The target was the beta-hydroxyacyl-ACP dehydratase of a Planctomycetaceae bacterium.

Target sequence: MRWYWIDRYTEFVRGTRATAVKCVSLAEEHLHDHFMHYPIMPHSLVVEGVAQTGGLLINEYSECREKVVLAKLTKAVFYCEPRPGDVLTYRVQVQYLNASGASITATSHIGEKLHAEFDMMFAYLRDNEFGDKELFTMEDYKHLFFNFHVYDIGTEADGVTPISIPDCFKDPQAS

Starting binder sequence: SNRIELIVEETIIDGKIIYSDGGNILFFPFAPIISLKEVEDDIYELRKIPRLRDKKTGEVKDYNVITRVRVKRH

Co-folded model of the target and the binder:
């Protein structure tokens, strides 16, 4: 079962914007769910990848102390269908971020071609039946951000200063 | 035009409707997706099983999360 719907970040501006890529491979199991002879990347899984791109950007801003969920998908419009061999480029931009969550806009491109557009609202889960639950430990988040190259290519909010690694990801016993 | 719009209608967790007003609560990121299938014309169900740990007790539970998505073609 697949956990990752993006392959890595190529831009990560702390709390501001990010770019991630998803390579569509013929070997991927979910491409064959509709037609044996015409594999396409399902639209809902594109939504997953975009939500992961934006959700991790917002999670990182709080040093993963908040439980971030996609609360509302207010726009999800697709203009074409990704095929095996395509590289989807997800660009997310934070519109606002406050104590309750964040709002982003996003696009997906195949090369220079606009593939899809999104508006998403993320919320912090607190004192409810899920507020005391965690999906990932700090160690899990550390591995995700390193595997996605966040601290290799990221910047601070100014878009130029190399991103600092949070102290919670430097301590080998933080988890 | 040949545009496709996705509209999330509801999210159901362990049989309980959590949200049903044109929005949803999705457990992003990184819950295992176990199925995506059309259940009615232009209605899809995305099924996930997040594993959550209670921070206070350490108890682990798998949740059955279903998100219903309507496809609107233009």
């Amino acid at each position: 079962m697949r956990w990752y719907w993006i392959d890595r970040y190529t831009e990560f501006v702390r709390g501001t914007r990010a770019t991630a890529v998803k390579c569509v491979s013929l070997a991927e199991e979910h491409l064959h769910d509709h037609f044996m002879h015409y594999p396409i990347m399902p639209h809902s899984l594109v939504v997953e990848g975009v939500a992961q791109t934006g959700g991790l950007l917002i999670n990182e801003y709080s040093e993963c102390r908040e439980k971030v969920v996609l609360a509302k998908l207010t726009k999800a419009v697709f203009y074409c269908e990704p095929r095996p061999g395509d590289v989807l480029t997800y660009r997310v931009q934070v519109q606002y971020l406050n104590a309750s969550g964040a709002s982003i806009t996003a696009t997906s491109h195949i090369g220079e071609k606009l593939h899809a557009e999104f508006d998403m609202m993320f919320a912090y889960l607190r004192d409810n039946e899920f507020g005391d639950k965690e999906l990932f430990t700090m160690e899990d988040y550390k591995h995700l951000f390193f595997n996605f190259h966040v601290y290799d290519i990221g910047t601070e909010a100014d878009g130029v200063t190399p991103i600092s690694i949070p102290d919670c990801f430097k301590d080998p016993q933080a988890s | 035009s040949n545009r496709i719009e996705l509209i999330v209608e509801e999210t159901i967790i362990d049989g309980k409707i959590i949200y049903s007003d044109g929005g949803n609560i999705l457990f992003f990121p990184f819950a295992p997706i176990i199925s995506l299938k059309e259940v009615e014309d232009d209605i899809y169900e995305l099924r996930k099983i997040p594993r959550l740990r209670d921070k206070k007790t350490g108890e682990v539970k798998d949740y059955n999360v279903i998100t219903r998505v309507r496809v609107k073609r233009h």

All structures and binding effects were predicted from modelled interfaces, and none was measured.

## Step 1: L46N and L52V

Swapped into the starting design, L46N and L52V impaired predicted binding and were discarded. Binder L52 had rested against target F130, K133 and L135, whereas the shorter valine made no lasting contact. Position 46 lost only a marginal approach to target L45 and E48. Lost hydrophobic packing at 52 was a plausible cause, although neither change was tested alone.

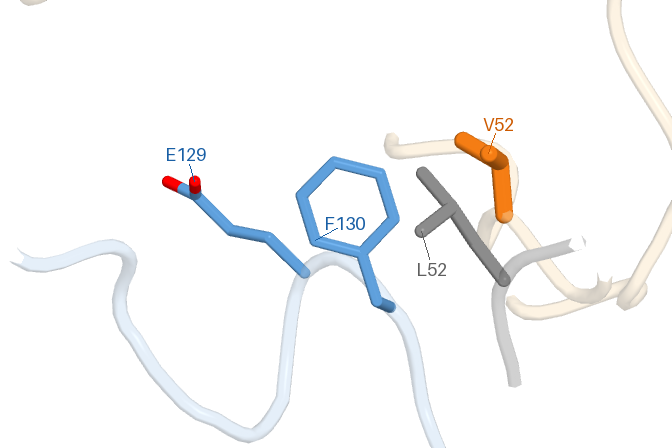
L52V near target E129 and F130, with the old binder overlaid on the new pose (old side chain gray, new orange, target residues blue). Here and below, any dashes link polar atoms that lie close in one sampled model; only those that persist from model to model count as bonds in the text.

## Step 2: R53K

Applied to the starting design, R53K was predicted to be binding-neutral and was not kept. Lysine preserved the main-chain hydrogen bond to target E134 but lost arginine's salt bridge and packing with that residue. These side-chain interactions therefore appeared dispensable.

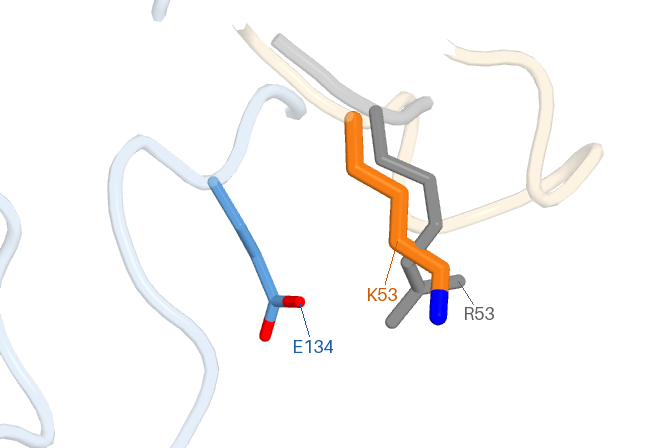
R53K beside target E134.

## Step 3: F30I

With F30I applied, binding was presumably maintained, and the starting design remained the incumbent. In this binder loop, isoleucine still met target W3, Q52, L56 and F136 but no longer reached Y4, L144 or F148. Binder P29 gained a backbone hydrogen bond to target Q52. A smaller hydrophobic group apparently sufficed here.

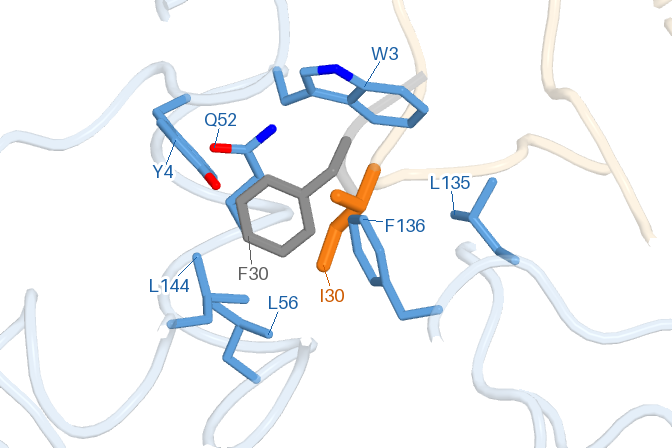
F30I among target W3, Y4, Q52, L56, F136 and L144.

## Step 4: L36I

For L36I, the computed verdict was neutral, so leucine stayed. This binder strand position exchanged contact with target P42 for contact with L45. One nonpolar contact probably substituted for the other.

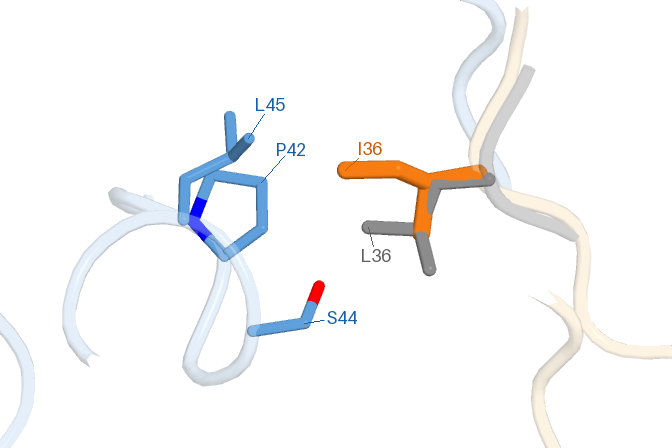
L36I near target P42, S44 and L45.

## Step 5: I4T and P29F

Relative to the incumbent, I4T with P29F gave better predicted binding, and both were carried forward. Binder P29 had leaned on target Q52, while phenylalanine extended to G55, V68 and V69. In the binder's first strand, T4 kept the backbone hydrogen bond to target F78 but lost contact with H43. Added nonpolar burial at 29 was the likelier benefit, though the changes were not separated.

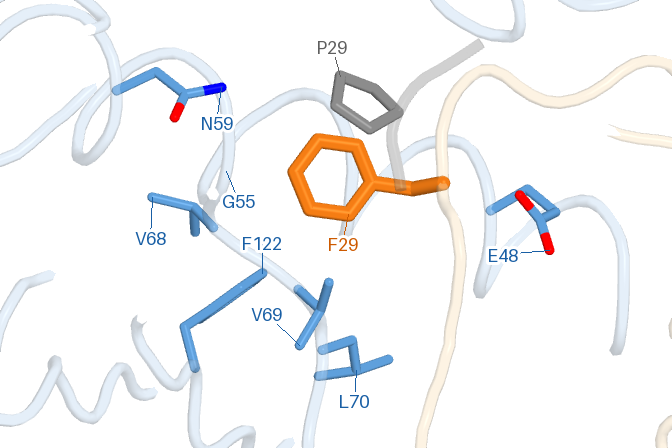
P29F with target G55, V68, V69 and nearby residues.

## Step 6: R51M and K55I

Introduced together, R51M and K55I did not alter predicted binding and were set aside. Binder position 51 only grazed target E134 and L135 with either side chain. I55 retained the backbone hydrogen bond to target D132 and added contact with K133. Neither positive charge seemed necessary.

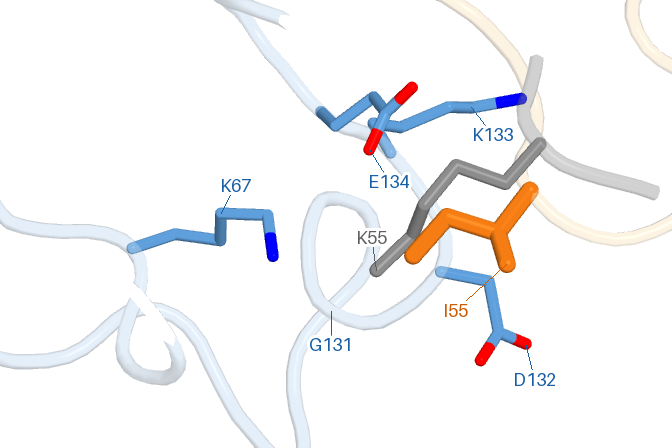
K55I alongside target D132, K133 and E134.

## Step 7: K48R and R53K

Applied to the incumbent, K48R and R53K were neutral in the prediction, and neither was retained. Binder R48 formed the same salt bridge to target E48 as lysine had, suggesting that either cation served. Binder K53 again gave up the salt bridge to target E134 while keeping the backbone bond.

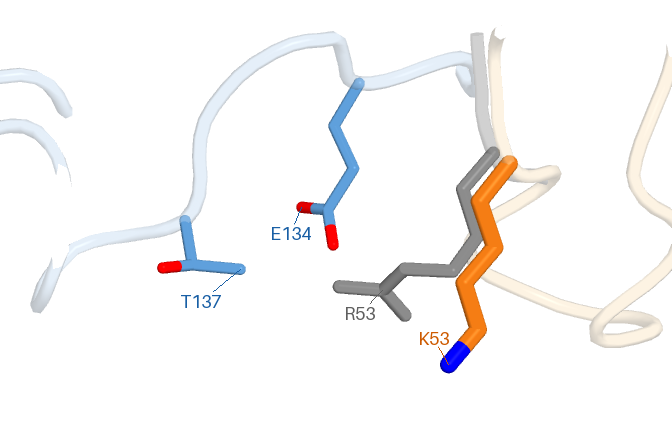
R53K near target E134 and T137.

## Step 8: L26F and V60I

With L26F and V60I in place, binding was expected to be maintained, and the incumbent stood. Binder L26 had lain against target V69, whereas phenylalanine merely brushed L70. Position 60 had no stable target contact in either form. The contacts did not explain why losing V69 carried no evident cost.

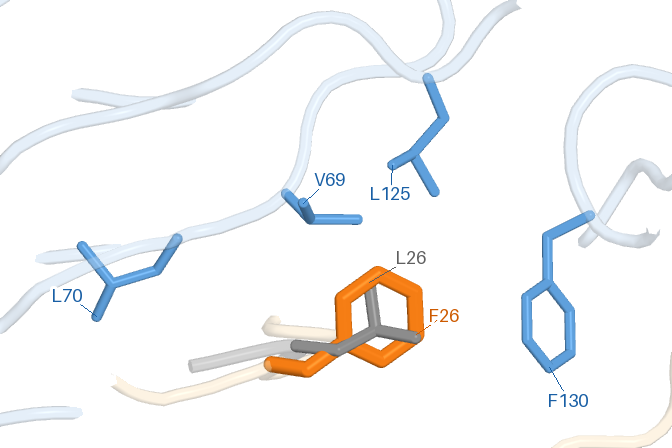
L26F near target V69, L70, L125 and F130.

## Step 9: V8F

The computed verdict on V8F was a gain, and it joined the incumbent. In the binder's first strand, valine had touched target L73, and phenylalanine reached V47 as well. Binder I25, F27 and F29 also gained contacts with target L70, E48 and A51, respectively. The larger ring probably filled hydrophobic space and may have helped seat that loop.

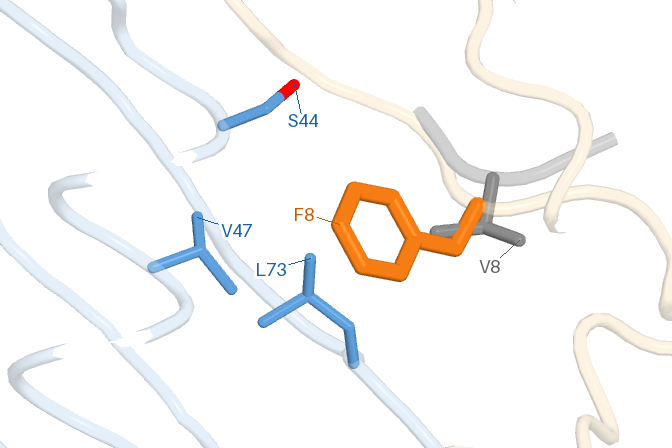
V8F with target S44, V47 and L73.

## Step 10: F29L and I34P

Compared with the incumbent, F29L with I34P improved predicted binding, and both were adopted. Binder F29 had contacted target A51, Q52, G55, V68, V69 and F122, but leucine kept only A51. Loop position 34 made no persistent contact before or after. Elsewhere, binder F30 gained target W3, and binder K55 gained a hydrogen bond to the target G131 backbone. Contacts at the changed positions did not explain the gain, although proline may have stiffened the loop.

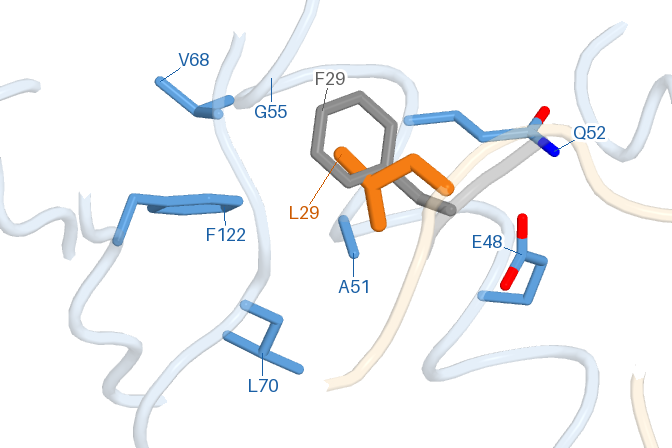
F29L near target A51, Q52, G55, V68 and F122.

## Step 11: P32T and L36V

Swapped into the incumbent, P32T and L36V weakened predicted binding and were dropped. Binder P32 had sat against target M1, whereas threonine hydrogen-bonded to the M1 backbone and touched W3. Binder L36 had met target P42 and S44, but valine scarcely reached S44. Because isoleucine had been tolerated, valine may have been too short, although losing proline's rigidity could also have mattered.

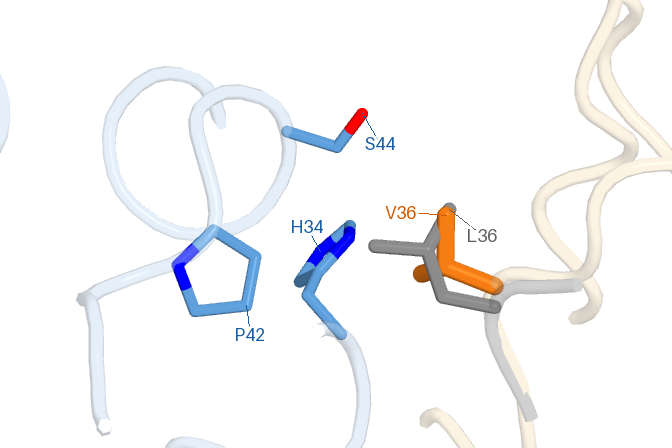
L36V near target H34, P42 and S44.

## Step 12: G23Y and Y63W

Applied together, G23Y and Y63W strongly disfavored predicted binding and were rejected. Binder W63 contacted target F130, as tyrosine had. Binder G23 had skirted target A71 and K72, and Y23 pressed against K72. Meanwhile, binder I25 lost its packing with target L70 and A71 and its backbone hydrogen bond to A71. Replacing the flexible glycine may have distorted this loop, though a cost from W63 could not be excluded.

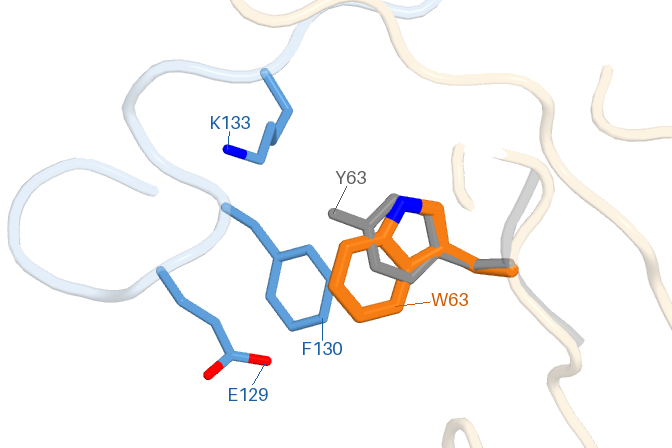
Y63W near target E129, F130 and K133.

## Step 13: G23I and L52N

With G23I and L52N applied, predicted binding was greatly reduced, and the incumbent was kept. The modelled pose was too uncertain to assign new contacts. The pair removed the binder's loop glycine and put a polar amide where leucine had met target F130, K133 and L135. Both positions had featured in earlier losses, so either could have been responsible.

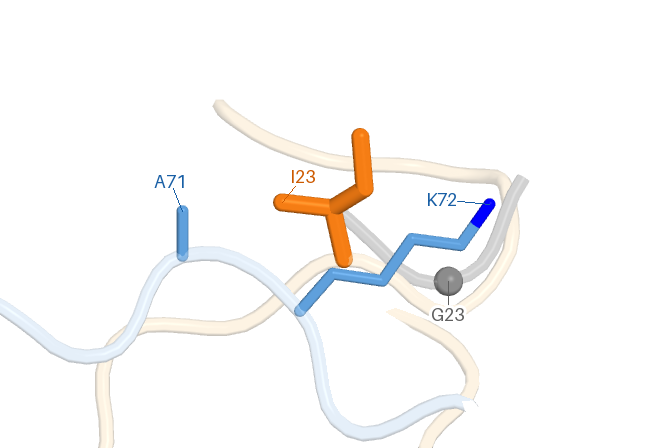
G23I near target A71 and K72.

## Step 14: F28V and L29I

For F28V with L29I, the computed verdict was a large loss, and neither was kept. Binder F28 had bridged target V69 and F130, while valine held no consistent contact. I29 lost target A51 and only glanced L135. Removing the ring probably cost hydrophobic packing, and branching near the backbone may have fitted poorly at 29.

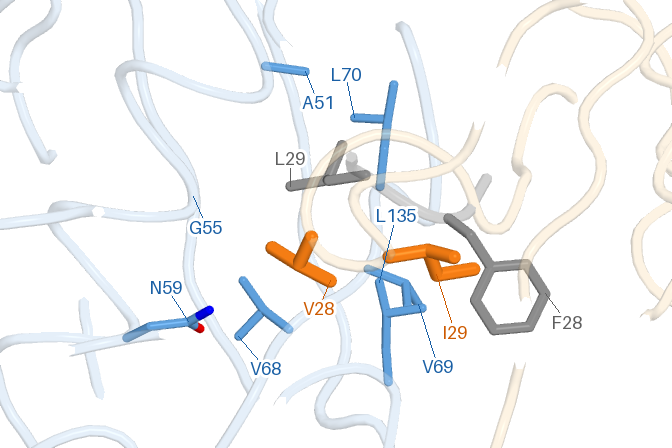
F28V and L29I near target A51, V68, V69 and L135.

## Step 15: I25Y and L29P

Against the incumbent, I25Y with L29P gave far worse predicted binding and was discarded. Binder I25 had nestled against target L70 and A71 and formed a backbone hydrogen bond with A71, but tyrosine retained only faint contact. Restoring proline at 29 replaced packing against target A51 with weak, scattered contacts. Both changes plausibly unseated the loop.

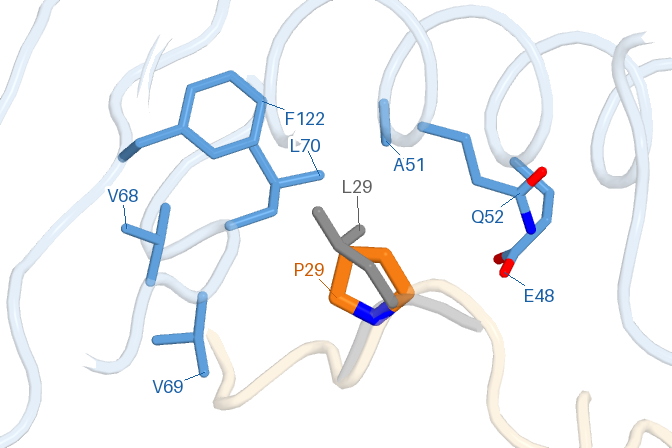
L29P near target E48, A51, Q52, V68 and V69.

## Final design and target preferences

The best design came from step 10 and differed from the start by I4T, V8F, P29L and I34P. Its predicted binding was far better than that of the starting design, and its modelled interface was confident.

Final binder sequence: SNRTELIFEETIIDGKIIYSDGGNILFFLFAPIPSLKEVEDDIYELRKIPRLRDKKTGEVKDYNVITRVRVKRH

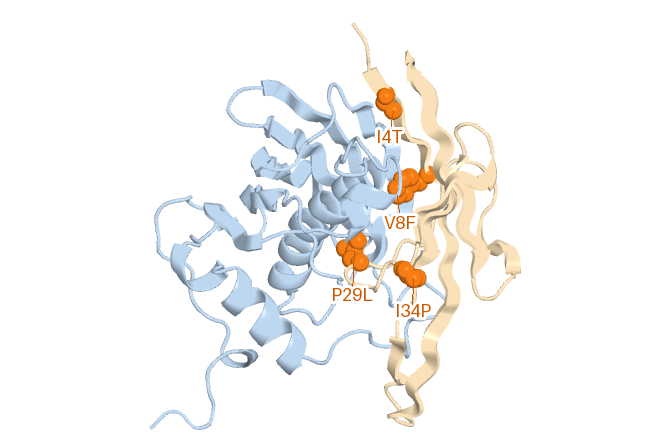
The final complex, with the target pale blue, the binder pale orange and side chains differing from the start as orange spheres.

The predictions favored hydrophobic packing supported by backbone hydrogen bonds. Binder T4 and L6 paired with target F78 and A76, and an aromatic ring at binder position 8, against target V47 and L73, gave the only gain traced to a single change.

In the binder's central loop, the favored arrangement had glycine at 23, I25 and F27 bonded to the target A71 and L70 backbone, and F28 between target V69 and F130. Leucine or phenylalanine at 29 accompanied gains, as did proline at 34, while position 30 accepted phenylalanine or isoleucine. Beyond the loop, the predictions favored leucine or isoleucine at binder position 36 and leucine at 52, against target F130 and L135. Either cation at binder position 48 paired with target E48, whereas the salt bridge from binder R53 appeared optional.

The changes to avoid, all inferred from paired substitutions, were bulky residues at binder position 23, tyrosine at 25, valine at 28 or 36, isoleucine or proline at 29, and shorter or polar side chains at 52.